# Redesigning a minibinder for a DUF1232 protein

The target is a DUF1232 domain-containing protein from Gammaproteobacteria bacterium SG8_31, and the binder is a helical miniprotein of 83 residues.

Target sequence: MKDIFHAARAEQGEELRHGAIIDACRELLVKARNAGAPNFVMTRLERLEELVAMVEDPDWQLPKEDVSRVIHALAYFANTRDLIPDDVPGLGYLDDAVMVDLVVRELSSEIKAFRDFCSFREAESQRRAKAGDERPITRMDWLDDKRSKVDEERRGSRSWLPWKRKNKSFLD

Starting binder: DDEDEKKAKFFRQFAEVLTDIVADVKENKSSFPPKIYRAIKRFLRRFLARFIRELARFKDDGDDGTDDLIKEAERLEDEIDEQ

Here is the predicted structure of the unmutated complex.
């Protein structure tokens, strides 16, 4: 267990590993589909496309620590991959499907944030296209939007509400 | 202790994933030819048996919360047998 974590700390080549993980994910999905994996397996494996999209997105720019967490989880789980013999075409991919489910559960908050970013980017992109603005919409733009909405909520919760002023008394 | 807590979280998440898979297989039982369904059940039972063995080894390291997980995994075995 600890040696697996220490191997993940071996930082040389981490940039090349990003591309290799994406390639491995694409290959896994193609192989599982071609093997005719059962629906309950494929449904889970297909969540991998969402993880790849999150890692690969040039505007979201997932921090390297989070990329490393995905790699670490996958490497950890791969050590148990050969647990179950496979008599059914494609059922051997169940180990991978379980791994994807585990990673998705661990990263649920990050995935939710990425989905929110994608919705924001789509809406903002339509607005900017009308103005001819081609600048990428980034994670920082999303964060600034989230901060502005929090500030609006705080302003709306202040005690300056109209019903308090209807009594025309400011002094408590 | 941090490593034990991370292992316990992993086992809980693993049990939840297995619960979801068993439910999915049960809900879609009619989608499988009987031979395929029997093979799926054998596969899941073997997977659960390995999981229970890993839980037992983890319990011997002194984590009291593992008993609940073992009982849950044994319930999943029973559910598979009833399908």
């Amino acid at each position: 267990m600890k040696d697996i974590f220490h191997a993940a700390r071996a930082e040389q080549g981490e940039e090349l590993r990003h591309g290799a993980i994406i390639d491995a994910c694409r290959e896994l999905l193609v192989k599982a589909r071609n093997a005719g994996a059962p629906n309950f397996v494929m449904t889970r494996l297909e969540r991998l496309e969402e993880l790849v999209a999150m890692v690969e997105d040039p505007d979201w720019q997932l921090p390297k620590e989070d990329v490393s967490r995905v790699i670490h989880a996958l490497a950890y789980f791969a050590n148990t991959r050969d647990l179950i013999p496979d008599d059914v075409p494609g059922l051997g991919y169940l180990d991978d499907a379980v791994m994807v489910d585990l990673v998705v559960r661990e990263l649920s908050s990050e995935i939710k944030a990425f989905r929110d970013f994608c919705s924001f980017r789509e809406a903002e992109s339509q607005r900017r296209a009308k103005a001819g603005d081609e600048r990428p919409i980034t994670r920082m733009d999303w964060l600034d939007d989230k901060r502005s909405k929090v500030d609006e909520e705080r302003r709306g919760s202040r005690s300056w509400l109209p019903w308090k002023r209807k009594n025309k008394s400011f002094l408590d | 202790d941090d490593e034990d807590e991370k292992k316990a979280k992993f086992f809980r998440q693993f049990a939840e994933v297995l619960t979801d898979i068993v439910a999915d297989v049960k809900e879609n039982k009619s989608s499988f030819p009987p031979k395929i369904y029997r093979a799926i059940k054998r596969f899941l039972r073997r997977f659960l048996a390995r999981f229970i063995r890993e839980l037992a080894r983890f319990k011997d390291d002194g984590d009291d919360g593992t008993d609940d997980l073992i009982k849950e995994a044994e319930r999943l075995e029973d559910e598979i047998d009833e399908q």

All structures and binding effects here are computed, not measured.

The binder's first helix lays Phe10, Phe14 and Val17 against the target's Val98 and Leu102 region, and Ile21 and Val25 against target Phe40. Its Lys9, Glu16, Asp20 and Asp24 form salt bridges with target Glu106, Arg105 and Arg44. From the second helix, Phe43 and Phe47 reach the target's loop around Ile84 and Leu91.

Each mutant is built on the current lead, initially this starting design, and compared with it.

## p.Phe14Trp

In the model, does p.Phe14Trp tighten or loosen the complex? Neither, so it is not kept. Binder Phe14 rests on target Val98 and Leu102, while tryptophan reaches only Leu102. The larger ring brings no apparent benefit.

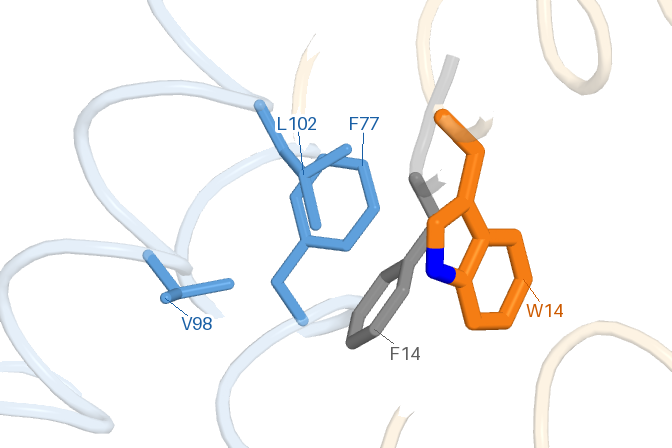
The p.Phe14Trp substitution beside target Phe77, Val98 and Leu102, with the old side chain gray, the new one orange and target residues blue. The close-ups each come from a single predicted structure, whose polar contacts are dashed; the text goes by what most predictions agree on, which may be fewer bonds.

## p.Ile21Asp and p.Arg42Lys

Is this mutant predicted to bind worse than the current lead? Yes, far worse. Binder Ile21 sits against target Phe40 and Arg44, and binder Arg42 pairs with target Asp87, but the mutant cannot be placed reliably. Burying a charge beside Phe40 seems costlier than exchanging two basic residues, though the substitutions are not separated.

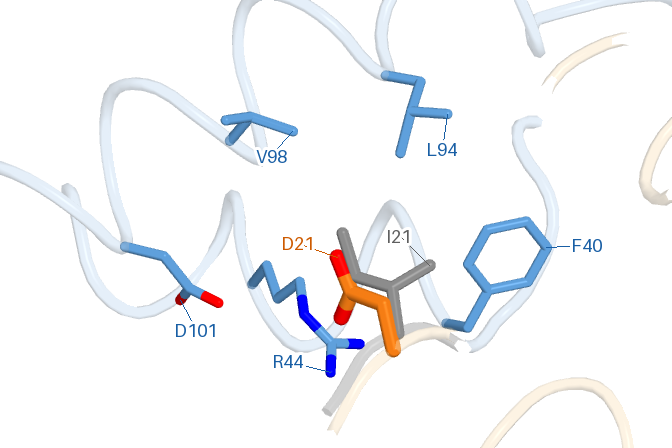
The p.Ile21Asp substitution, overlaid on the earlier pose, with target Phe40, Arg44, Leu94, Val98 and Asp101.

## p.Phe47Ile

With p.Phe47Ile, is predicted binding tightened or loosened? Seemingly neither, and the lead stays. The binder trades its ring's contacts with target Ile84, Asp95 and Val98 for isoleucine's with Pro85. Binder Phe10 also settles onto target Phe77, Thr80 and Leu83, which may compensate.

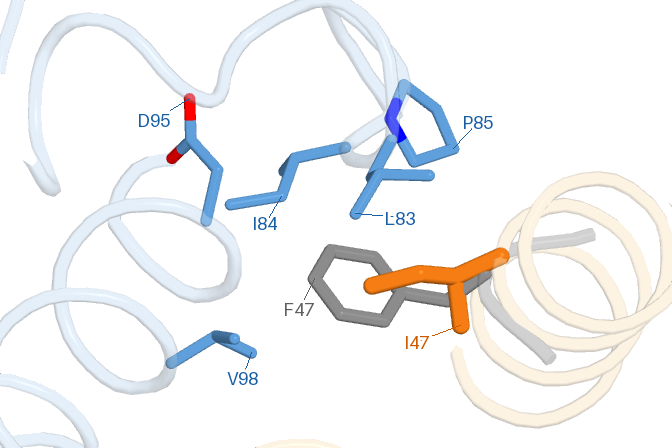
The p.Phe47Ile substitution with target Leu83, Ile84, Pro85, Asp95 and Val98.

## p.Asp20Asn

Can p.Asp20Asn out-bind the current lead in the model? No, it falls short. Binder Asp20 forms a salt bridge with target Arg105, whereas asparagine only grazes Arg44 and Arg105. The two side chains are nearly the same size, so the lost charge is the likely cause.

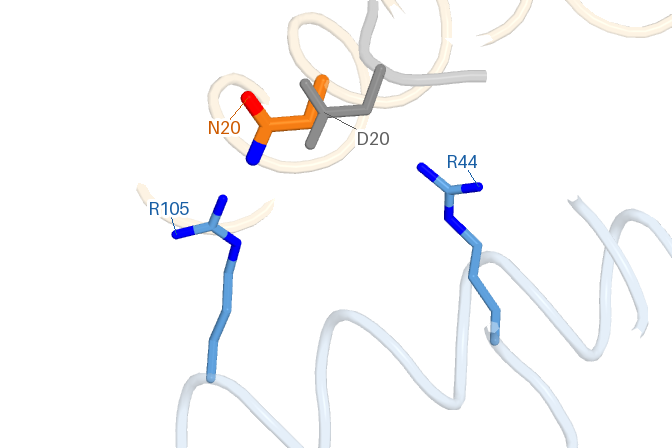
The p.Asp20Asn substitution with target Arg44 and Arg105.

## p.Phe43Leu

Should we expect p.Phe43Leu to bind worse than the current lead? No, about the same, and it is set aside. Like the binder's phenylalanine, leucine meets target Leu91 and Leu94, although it gives up Ile84. This hydrophobic patch apparently does not require a ring.

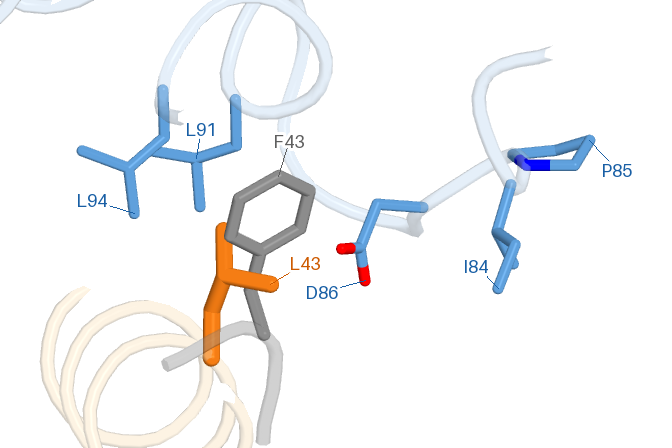
The p.Phe43Leu substitution with target Ile84, Pro85, Asp86, Leu91 and Leu94.

## p.Ile21Met and p.Asn28Glu

Do these substitutions tighten or loosen the modelled complex? They tighten it, and this mutant becomes the current lead. Methionine keeps isoleucine's contacts with target Phe40 and Arg44, and its longer, flexible chain extends to Leu94 and Val98.

Further along the binder's first helix, Asn28 has no lasting partner, but glutamate hydrogen-bonds to the backbone of target Asn39 and Phe40. Backbone amides near the start of a helix often lack partners, making them good sites for a carboxylate. Either substitution, or both, could supply the gain.

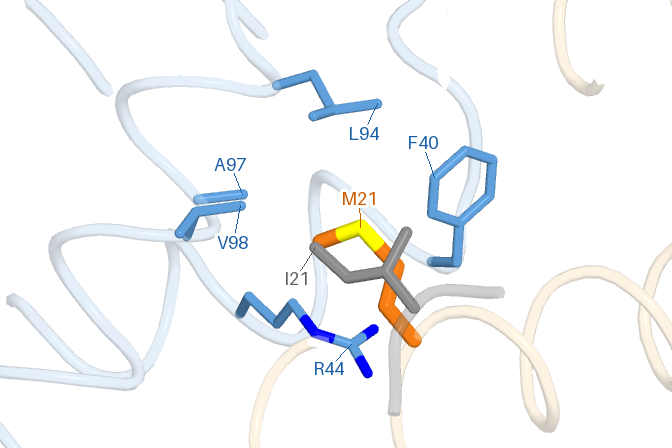
The p.Ile21Met substitution with target Phe40, Arg44, Leu94, Ala97 and Val98.

## p.Phe14Glu and p.Met21Ala

Is this mutant a weaker predicted binder than the current lead? Yes, much weaker, with no dependable placement on the target. It puts a charge where binder Phe14 covers target Val98 and Leu102, and trims the methionine spanning target Phe40 to Val98. Both plausibly undermine hydrophobic packing, but their shares cannot be told apart here.

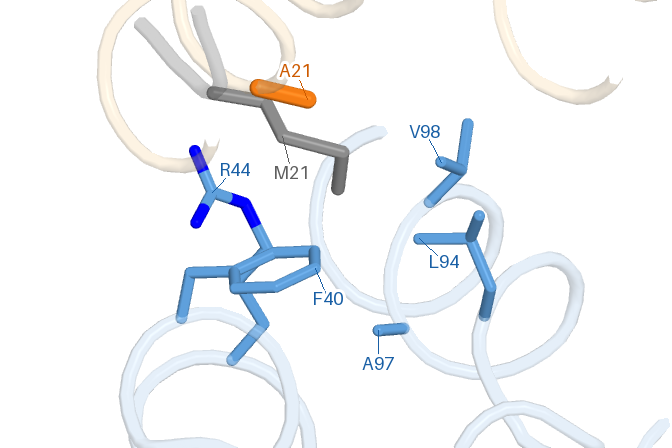
The p.Met21Ala substitution with target Phe40, Arg44, Leu94, Ala97 and Val98.

## p.Val17Thr and p.Phe43Tyr

With these two added hydroxyls, is modelled binding tightened or loosened? Neither, by the look of it, so they are not retained. Threonine keeps valine's contacts with target Val98 and Asp101, loses Leu102 and hydrogen-bonds to Arg105, perhaps an even trade. Tyrosine meets target Leu91 and Leu94 just as phenylalanine does.

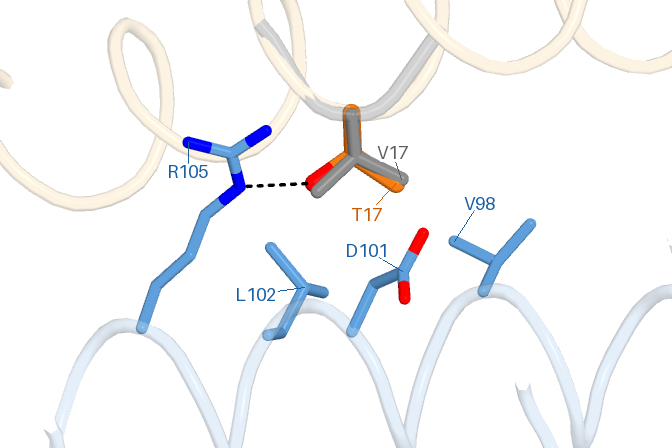
The p.Val17Thr substitution with target Val98, Asp101, Leu102 and Arg105.

## p.Met21Ala

Can p.Met21Ala alone beat the current lead's predicted binding? No, it falls far short. Methionine lies against target Phe40, Arg44, Leu94 and Val98, while alanine merely brushes Arg44, presumably leaving a hollow. This substitution is enough to cause a large loss without p.Phe14Glu.

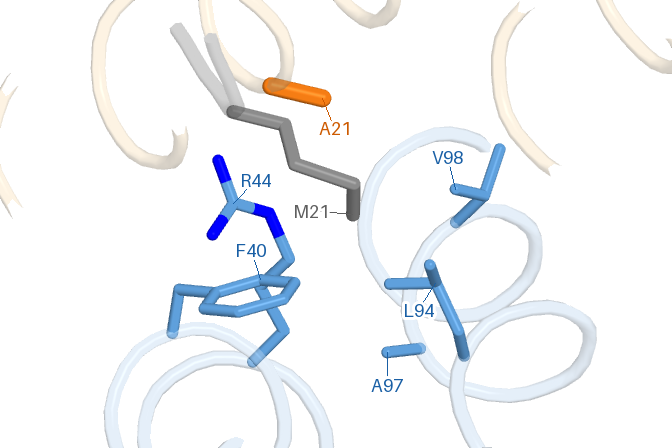
The lone p.Met21Ala substitution amid target Phe40, Arg44, Leu94, Ala97 and Val98.

## p.Glu28Ile

Should p.Glu28Ile be expected to bind worse than the current lead? Yes, far worse. Isoleucine touches target Phe40, but cannot replace glutamate's hydrogen bonds to the backbone of Asn39 and Phe40, and the binder shifts position. Those bonds probably help hold it in register.

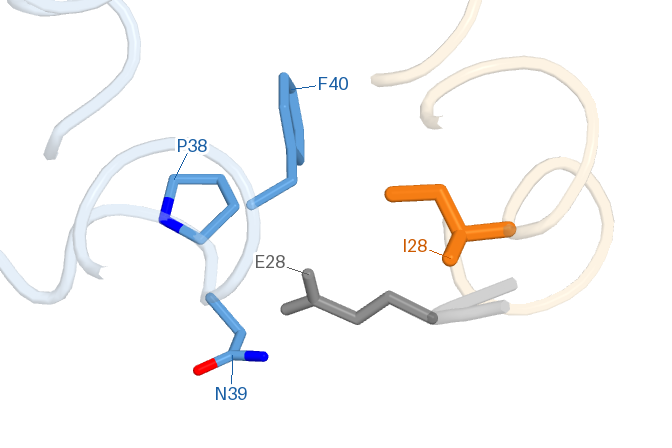
The p.Glu28Ile substitution with target Pro38, Asn39 and Phe40.

## p.Phe14Leu

In the model, does p.Phe14Leu tighten or loosen the complex? It tightens it, and joins p.Ile21Met and p.Asn28Glu in the current lead. Leucine keeps target Leu102 but loses Val98, as tryptophan does, so its own contacts do not explain the gain. A smaller hydrophobic side chain may let the binder seat better: its Glu28 now leans on target Phe40, and its Ala39 reaches target Val88.

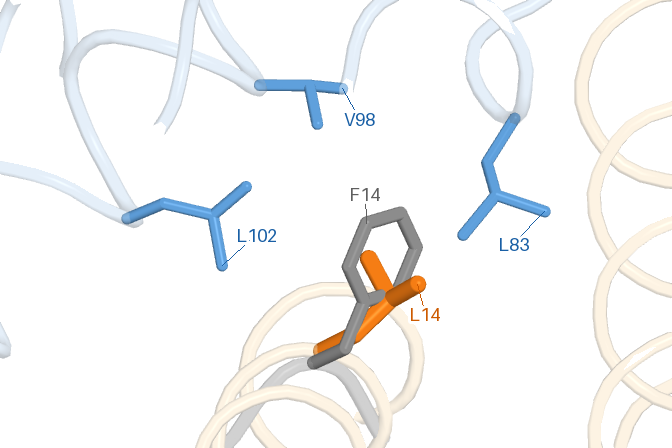
The p.Phe14Leu substitution with target Leu83, Val98 and Leu102, the old binder overlaid on the new pose.

## p.Gln13Glu and p.Leu14Phe

Is this mutant computed to bind worse than the current lead? Yes, worse. Binder residue 13 swaps a hydrogen bond with target Glu106 for a salt bridge with Arg105. The restored phenylalanine regains target Val98, but binder Phe10 loses target Phe77, Thr80 and Leu83. The result fits a preference for leucine at 14, although the glutamate may contribute.

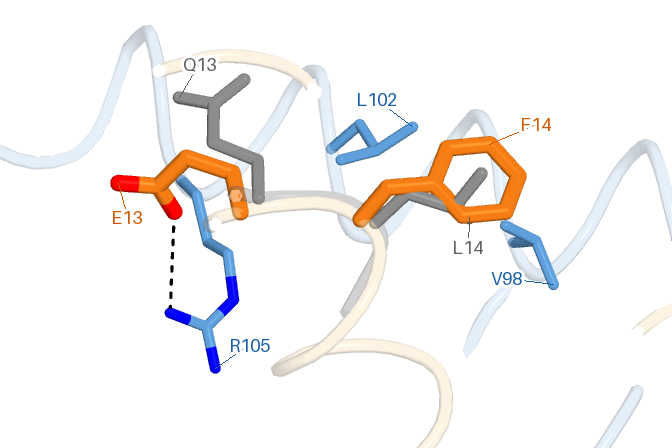
The p.Leu14Phe and p.Gln13Glu substitutions with target Val98, Leu102 and Arg105, the old binder overlaid on the new pose.

## p.Gln13Ala and p.Asp78Ala

With these alanines, is predicted binding tightened or loosened? Seemingly neither, and the lead is unchanged. Ala13 forfeits glutamine's hydrogen bond to target Glu106 and only skims Leu102 and Arg105, suggesting that bond is dispensable. Residue 78, in the binder's third helix, makes no regular contact with the target in either form.

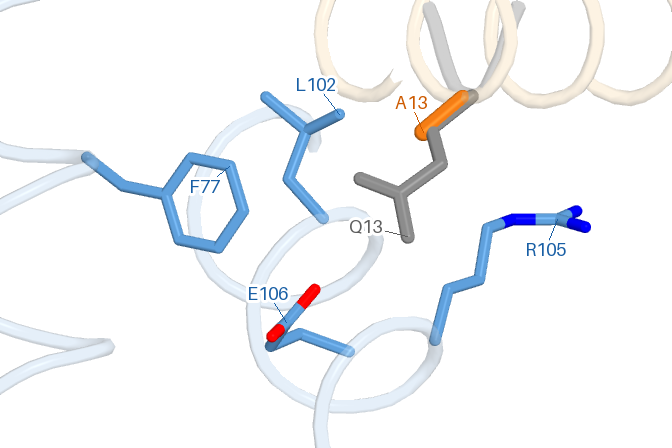
The p.Gln13Ala substitution with target Phe77, Leu102, Arg105 and Glu106.

## p.Gln13Ala and p.Val25Ala

Can this pair out-bind the current lead in the model? No, it binds less well. Ala13 again loses target Glu106, while Ala25 still touches target Phe40, with less bulk than valine. Binder Glu28 stops packing against Phe40, and the salt bridge from binder Lys9 to Glu106 disappears. Because p.Gln13Ala is tolerated in the previous mutant, p.Val25Ala is the likelier cause, though it is not tested alone.

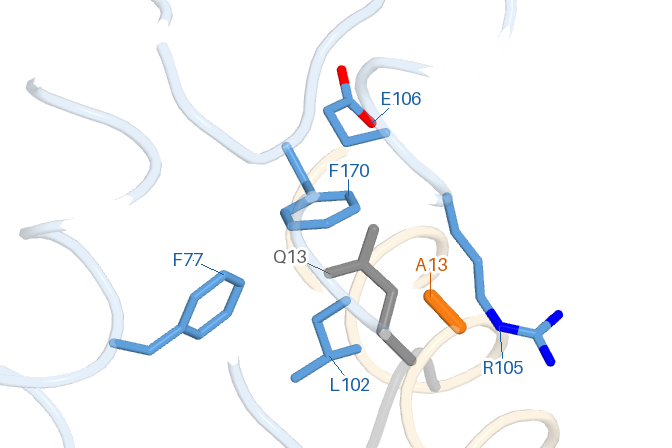
The p.Gln13Ala substitution with target Phe77, Leu102, Arg105, Glu106 and Phe170.

## p.Phe10Tyr and p.Phe43Tyr

Should we expect these tyrosines to weaken binding relative to the current lead? No, binding is comparable, and they are not adopted. The binder shifts, and Tyr10 only grazes target Leu102, giving up Phe77, Thr80 and Leu83. Tyr43 holds target Leu94, exchanging Pro85, Val88 and Val98 for Leu91. A salt bridge from binder Arg42 to target Asp87 returns, but the contacts do not fully explain the tie.

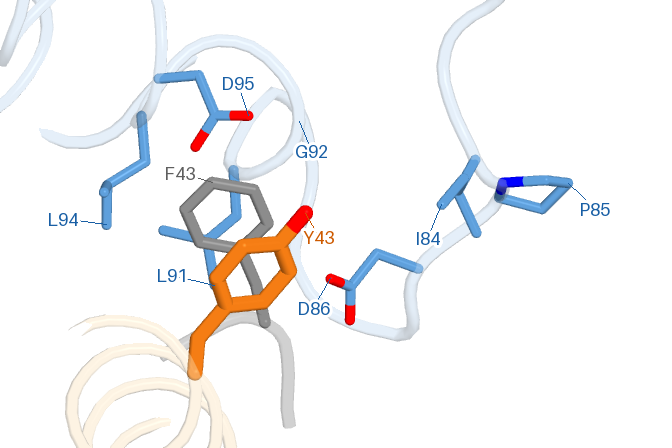
The p.Phe43Tyr substitution with target Ile84, Pro85, Asp86, Leu91, Gly92, Leu94 and Asp95.

## p.Leu14Glu and p.Arg46Tyr

Does this pair tighten or loosen the computed complex? It loosens it. Glutamate still touches target Leu102, but brings a charge to a hydrophobic surface. Tyrosine loses arginine's contact with target Pro85, and binder Phe10 slips off target Phe77 and Thr80. Either substitution could be responsible.

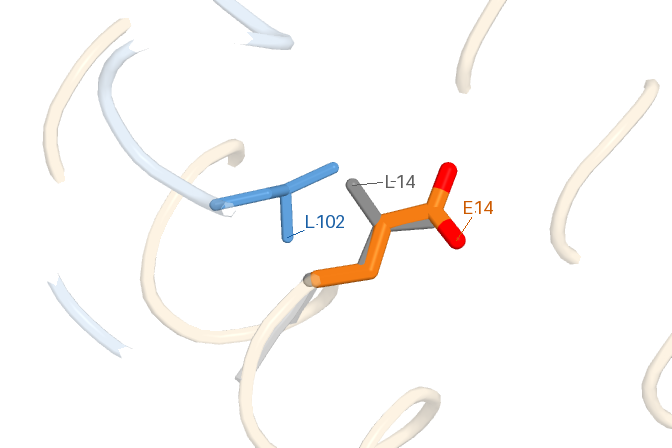
The p.Leu14Glu substitution with target Leu102, the old binder overlaid on the new pose.

## What this target wants

The best design carries p.Phe14Leu, p.Ile21Met and p.Asn28Glu, and is predicted to bind far better than the starting one.

Final binder: DDEDEKKAKFFRQLAEVLTDMVADVKEEKSSFPPKIYRAIKRFLRRFLARFIRELARFKDDGDDGTDDLIKEAERLEDEIDEQ

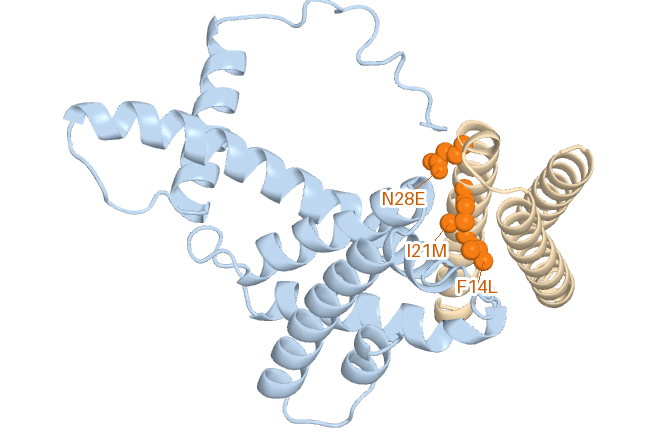
The final complex, with the target pale blue, the binder pale orange and the side chains that differ from the start as orange spheres.

The predictions favor a first helix that combines well-sized hydrophobic side chains with precisely placed acids. Binder position 21 wants a long nonpolar chain such as methionine, reaching from target Phe40 to Val98. Position 14 prefers leucine against target Leu102, and valine seems worth keeping at 25. Binder Glu28 should hydrogen-bond at target Asn39 and Phe40, and binder Asp20 should pair with target Arg105.

The second helix covers the target's loop more forgivingly, accepting leucine or tyrosine at binder position 43 and isoleucine at 47. Binder positions 10, 13 and 17 also show some latitude.

The predictions argue against shrinking binder residue 21, neutralizing 20 or making 28 hydrophobic. Acids at 14 or 21 are probably best avoided too, although both appear only alongside other substitutions.